# Interface mutations in a minibinder against a Chloroflexus KaiB domain protein

The starting design was a helical minibinder of 90 residues, set against a KaiB domain protein from Chloroflexus. All structures and binding outcomes here came from computational prediction, and none was measured experimentally.

Target sequence: MQQGVVLMDSTNQSVVPLLRLYVAGATSRSTRAITTVRRFCERHLAGHYRLEIIDVYQQPDRAREDHIIATPTLLIVEPGPPTAFIGELRSSDWPRVAAALNLFPNDE

Starting design: PPLAEYLDQFAQELINLIKEGRLPNIEKNLSPEEEDEDFLILARLFYLRVKAKDPSFENLTLEEVKKFFRERGISYKTFAEYLEEEAKKN

Backbone model:
Amino acid sequence: MQQGVVLMDSTNQSVVPLLRLYVAGATSRSTRAITTVRRFCERHLAGHYRLEIIDVYQQPDRAREDHIIATPTLLIVEPGPPTAFIGELRSSDWPRVAAALNLFPNDE
Amino acid sequence: PPLAEYLDQFAQELINLIKEGRLPNIEKNLSPEEEDEDFLILARLFYLRVKAKDPSFENLTLEEVKKFFRERGISYKTFAEYLEEEAKKN
Repeated sequence: MQQGVVLMDSTNQSVVPLLRLYVAGATSRSTRAITTVRRFCERHLAGHYRLEIIDVYQQPDRAREDHIIATPTLLIVEPGPPTAFIGELRSSDWPRVAAALNLFPNDE
Repeated sequence: PPLAEYLDQFAQELINLIKEGRLPNIEKNLSPEEEDEDFLILARLFYLRVKAKDPSFENLTLEEVKKFFRERGISYKTFAEYLEEEAKKN
């Protein structure tokens, strides 16, 4: 069995998804954003993801490097390219988030 | 270069991300409190960007950046609207 070895090309098709959620302080706005994103990730990624929650007041250099201009912002870092969703996420946003995570791969 | 040139560079980087589909959603329907929070975040991140790029701004303060934005009529909403409008142009 070759379960411990994954040989992947540079397209990162088996890379564990990396998400960064930027928030501003310990507010109800921040708590809602965290709860929403965690629920999505557990429902659709079944624990096979990395989620970093970043407070822009505590780690402003990371927010600058990621070009964050508002909170909450969900940044899909892996599989890439980095794609940002600014504002509170709504059900209408989830197809685009899923596409950025390659959850609906093209059959063609 | 003047502070306005750094703002233009910052905006152009964001415009390019929109054109590339890497910034597909920018929320603009904000309460006044949310608008104020996002203005402060925008101003702080621009301030840090300038200080990282140009040592001649070592004495620049965040309050001066906020004043610069206010004098130009820049709020979070007007900045977001500007980015999206410019991204529609060729």

The binder's loop from R22 to E27 ran alongside a target strand, pairing backbone to backbone with target A84 and I86. Binder F10, L14, L42 and Y76 gathered around target I69. The binder's second helix stretched from target R29, which met its acidic E34, E37 and D38, toward target P60.

## The strand-pairing loop and the second helix

The mutation I26Y was predicted to bind far worse than the start. Binder I26, in the loop, had rested against target I86, and with tyrosine no reliable pose emerged. The larger, polar-tipped ring probably did not fit there.

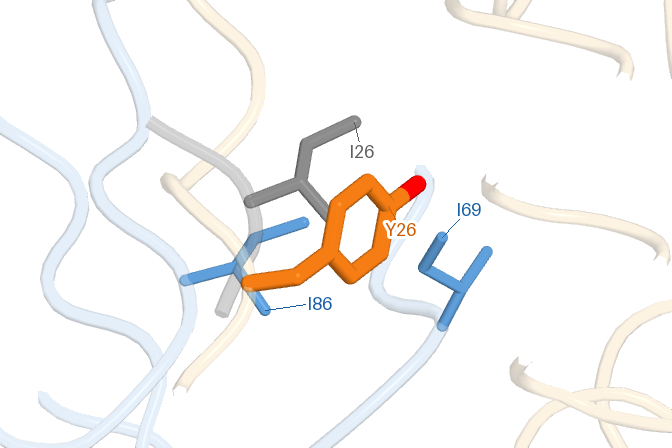
I26Y laid onto the earlier pose near target I69 and I86, with the old side chain gray, the new one orange and target residues blue. Only one of the repeated predictions is pictured each time, with dashes for its possible hydrogen bonds; the text goes by what most predictions agree on, which may be fewer bonds.

R49E was predicted to stabilize the complex greatly and became the running best. On the second helix, binder R49 had only grazed target R64, whereas glutamate lay against it and formed a salt bridge. Replacing a like charge with an opposite one likely explained the gain.

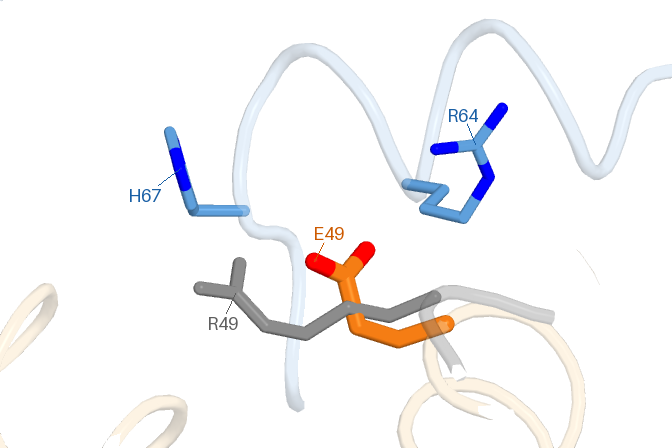
R49E beside target R64 and H67.

On that background, I26M was predicted to be severely damaging. The loop's contact with target I86 gave way to a complex that could not be placed with confidence. Methionine is hydrophobic too, so this and the tyrosine result suggested that isoleucine's compact, branched shape mattered.

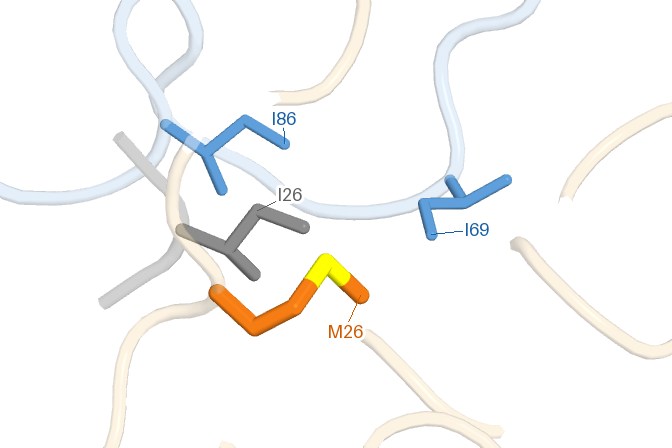
I26M with target I69 and I86.

Together, R22F and Y76I were predicted to bind much worse than the running best. Binder R22 had touched target P81 and hydrogen-bonded to the backbones of target P82 and A84, while Y76, on the binder's fourth helix, had covered target I69 and A70. No dependable pose remained, and either mutation could have been responsible.

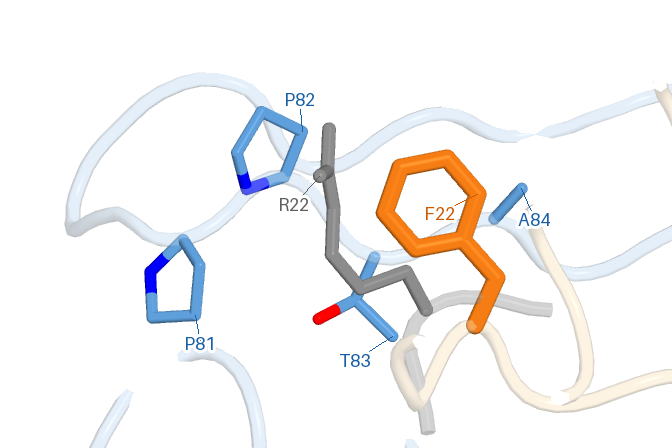
R22F alongside target P81, P82, T83 and A84.

## Around target R29 and T71

E34M was predicted to destabilize the complex sharply. Binder E34, on the second helix, had leaned on target R29, close to the like charge of target E88. Methionine removed that charge but scarcely reached R29. Although binder I26 gained contact with target I69, binder L23 left target A84, and binder N25 and E27 lost their backbone bonds to target I86. The loosened strand pairing may have accounted for the cost.

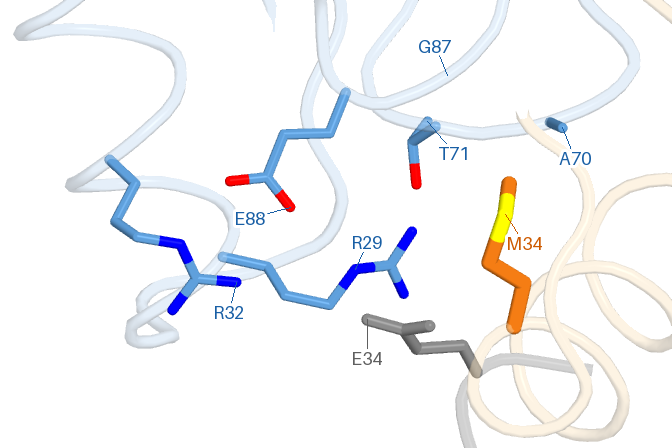
E34M amid target R29, R32, T71 and E88.

The design with D38Q was predicted to bind better, and the mutation was carried forward with R49E. On the second helix, glutamine kept aspartate's contact with target A70 and its hydrogen bond to the target T71 backbone, but gave up the salt bridge to target R29. Binder E34 and E37 also lost contacts with that arginine. Binder E27 now bridged to it and bonded to the backbone of target E88, which plausibly secured the end of the loop.

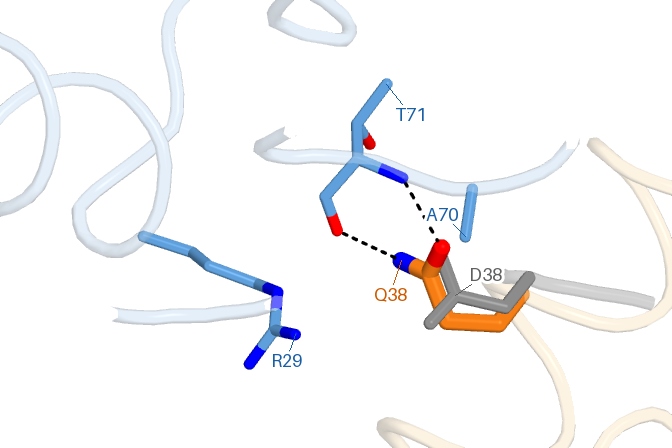
D38Q facing target R29, A70 and T71.

## The binder's loops and their neighbours

S75T left predicted binding about the same, and the running best stood. Neither serine nor threonine made a lasting target contact from this binder loop position.

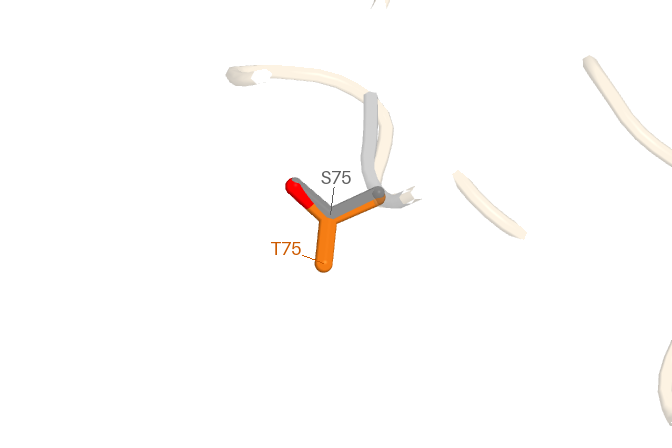
S75T, with no target residue close enough to draw.

The pair P24F and N25F was predicted to be highly damaging. Binder P24 had nestled against target T83 and F85, its backbone bonded to target R96, and binder N25 had touched F85 and paired with target I86. The mutant adopted a different pose, with F24 at target R29 and T71 and F25 just brushing target I69 and A70. The original strand pairing apparently could not accommodate one or both rings.

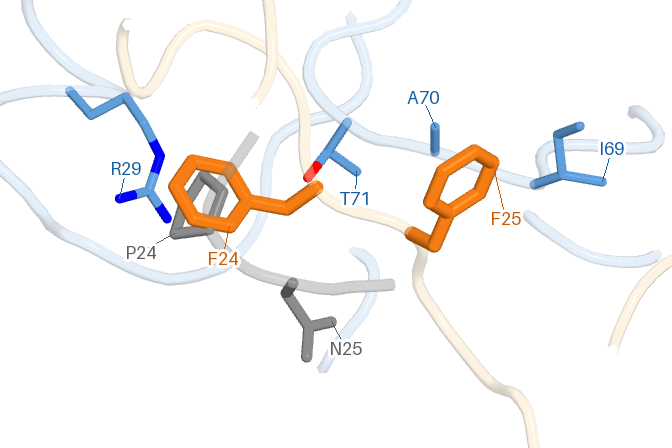
P24F and N25F near target R29, I69, A70 and T71, with the old binder laid onto the new pose.

Near the binder's amino terminus, P2S was predicted to be tolerated, with no real change, and was not kept. The position had no persistent contact with the target before or after.

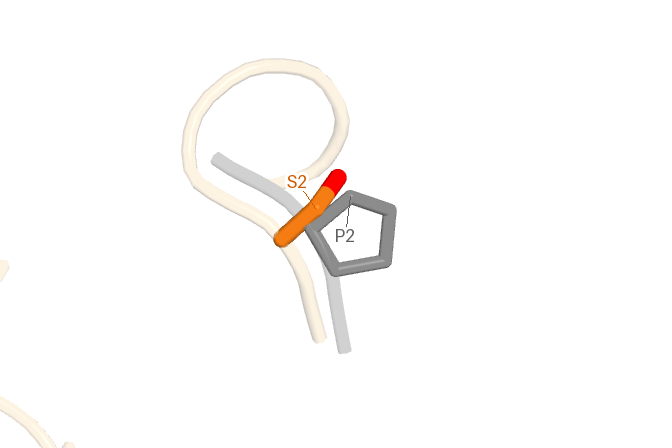
P2S, with no target residue within drawing distance.

Combining I26V with Q38N was predicted to destabilize the complex. Each shorter side chain kept its own contacts, V26 with target I86 and N38 with target A70 and T71. Binder E37 regained its salt bridge to target R29, but binder E27 lost both that partner and its backbone bond to target I86, and binder F10 left target I69. The shortening may have shifted the loop, though the two effects could not be separated.

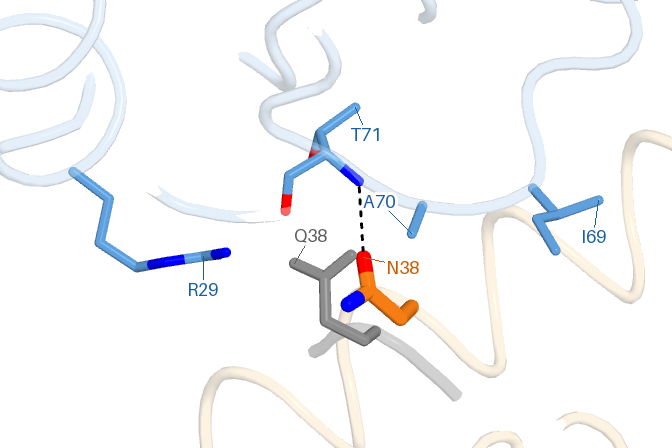
Q38N with target R29, I69, A70 and T71.

The L30S design was predicted to bind worse. Binder L30, in a loop, had made only glancing contact with target R29, and serine made none that lasted. So small a difference in contacts did not explain the result.

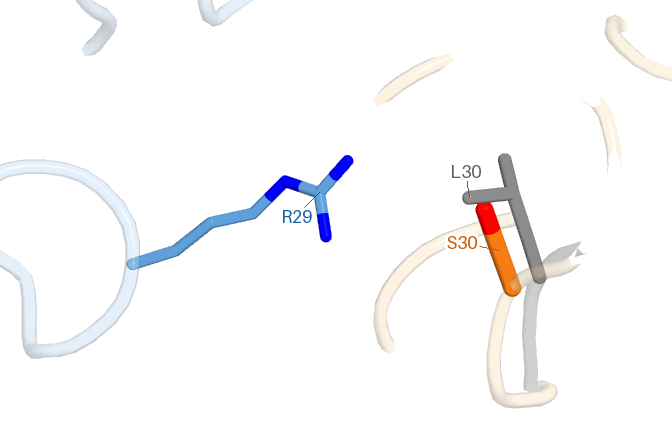
L30S near target R29.

P24Y was predicted to destabilize the complex severely. The binder took a different pose, in which tyrosine lay against target R29, T71 and P72, away from proline's place on target T83 and F85. A lone aromatic substitution here was therefore enough to upset the modelled arrangement, perhaps because proline's small, rigid ring shaped the loop for pairing.

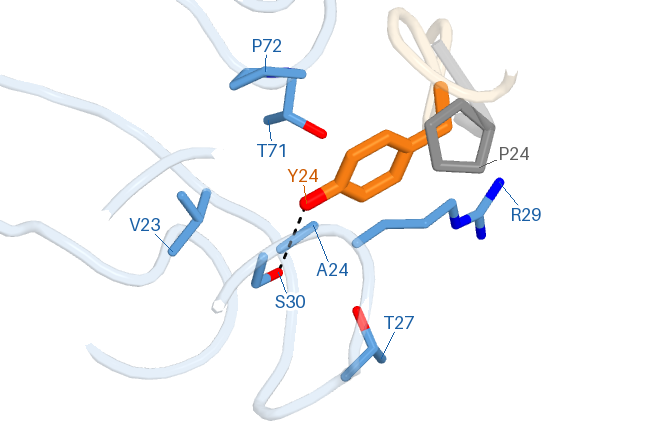
P24Y near target R29, T71 and P72, with the old binder laid onto the new pose.

## The helices over target R64 to T71

F10Y with L45I was predicted to bind about as well as the running best, which was retained. On the binder's first helix, F10 had sat against target I69, while tyrosine only skimmed target I68 and I69. Binder residue 45, on the second helix, moved from those isoleucines to target A63 and R64. Binder F79 also left I69, but binder E49 recovered a salt bridge to R64 that had lapsed, so losses and gains may have cancelled.

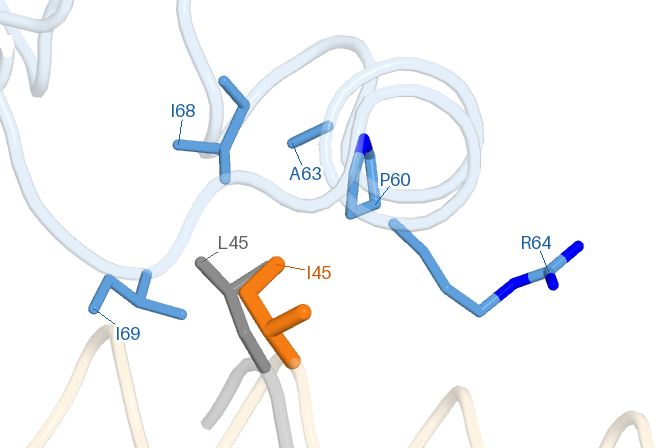
L45I among target P60, A63, R64, I68 and I69.

E13T with L45A was predicted to be advantageous, and this design became the running best. On the first helix, threonine settled against target H67, which glutamate had hardly touched. Alanine kept contact with target I69 but no longer reached target I68. Binder R44 gained a hydrogen bond to the target V56 backbone, binder I41 shifted from target T71 to A70, and binder L48 and E49 drew away from target P60 and R64, respectively. The smaller side chains may have let the helices reseat, but neither mutation was tested alone.

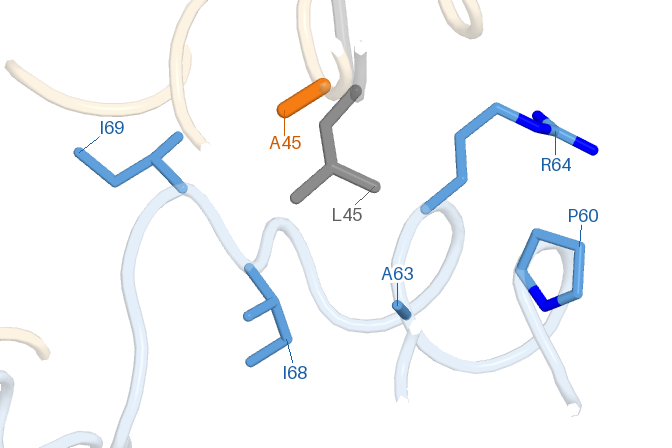
L45A among target P60, A63, R64, I68 and I69.

A52E made essentially no difference to predicted binding and was not carried forward. Binder A52, on the second helix, already touched target R64, and glutamate added a salt bridge. The cost of stripping water from the charges may have offset their attraction.

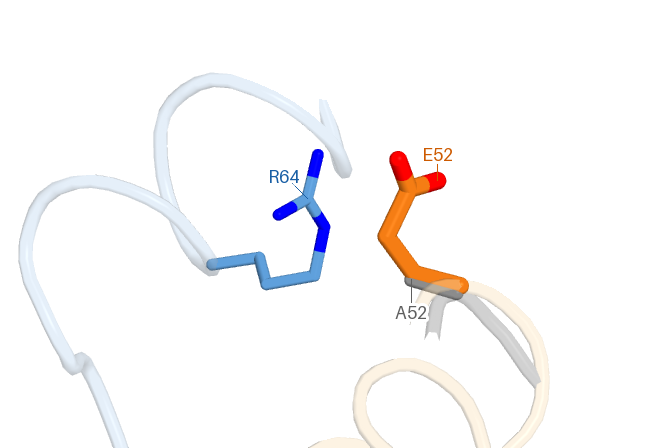
A52E beside target R64.

The design bearing Q38F and E58S was predicted to bind far worse. Binder Q38 had hydrogen-bonded to the target T71 backbone, binder E58 had lain in a loop without stable target contact, and the mutant had no trustworthy pose. Phenylalanine, bulky and unable to make that bond, was the likelier cause, though it was not isolated.

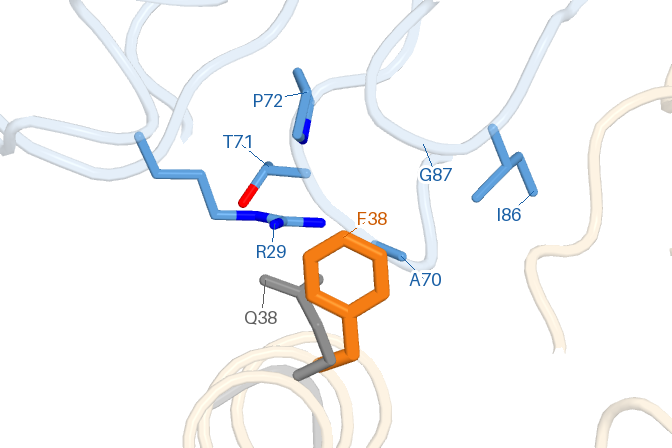
Q38F laid onto the earlier pose near target R29, A70, T71 and I86.

On its own, Q38T was predicted to be very damaging. Glutamine had reached the target T71 backbone, but with threonine the binder's placement became uncertain. Aspartate, asparagine and glutamine had all made that hydrogen bond, so threonine, though polar, was probably too short or too branched for this helical site.

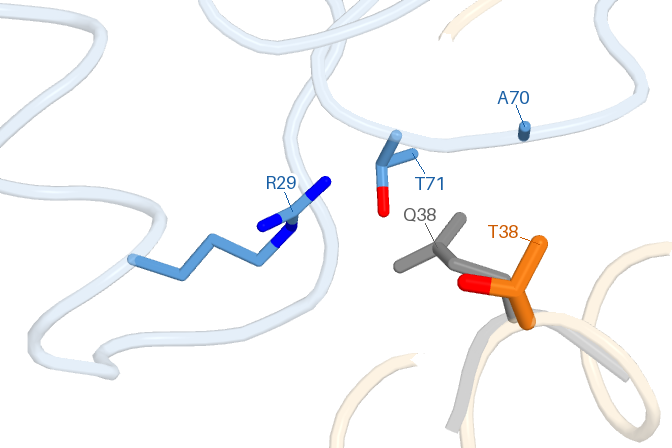
Q38T laid onto the earlier pose near target R29, A70 and T71.

## The whole interface

The best design overall carried E13T, D38Q, L45A and R49E. It was predicted to bind far better than the start, with a confidently modelled interface.

Final design: PPLAEYLDQFAQTLINLIKEGRLPNIEKNLSPEEEDEQFLILARAFYLEVKAKDPSFENLTLEEVKKFFRERGISYKTFAEYLEEEAKKN

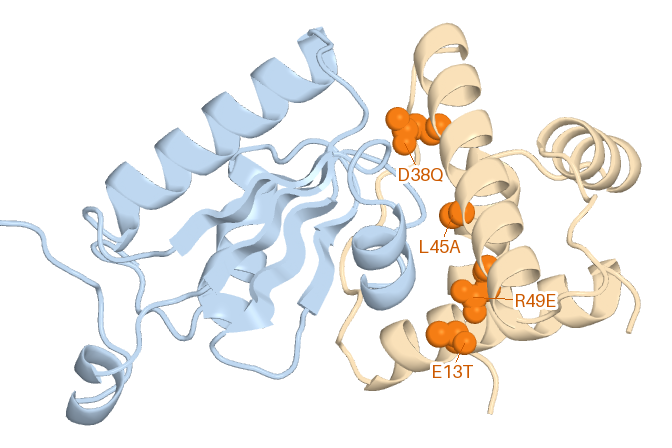
The final complex, with the target pale blue, the binder pale orange and side chains that differ from the start as orange spheres.

The predictions favored a binder loop paired with the target strand from A84 to I86, with proline at binder position 24, isoleucine at 26 and an acidic E27 reaching target R29. They also favored keeping binder L30 and E34. Hydrophobic binder F10, L14, L42 and F79 surrounded target I69, while glutamine at binder position 38 served the target T71 backbone best. Smaller side chains at binder positions 13 and 45 were favored as a pair, and glutamate was preferred to arginine at 49, near target R64, although another acid at 52 added nothing.

The changes to avoid, by these predictions, were aromatic rings at binder positions 24 and 26, methionine at 26 or 34, and side chains at 38 unable to hydrogen-bond to the target backbone.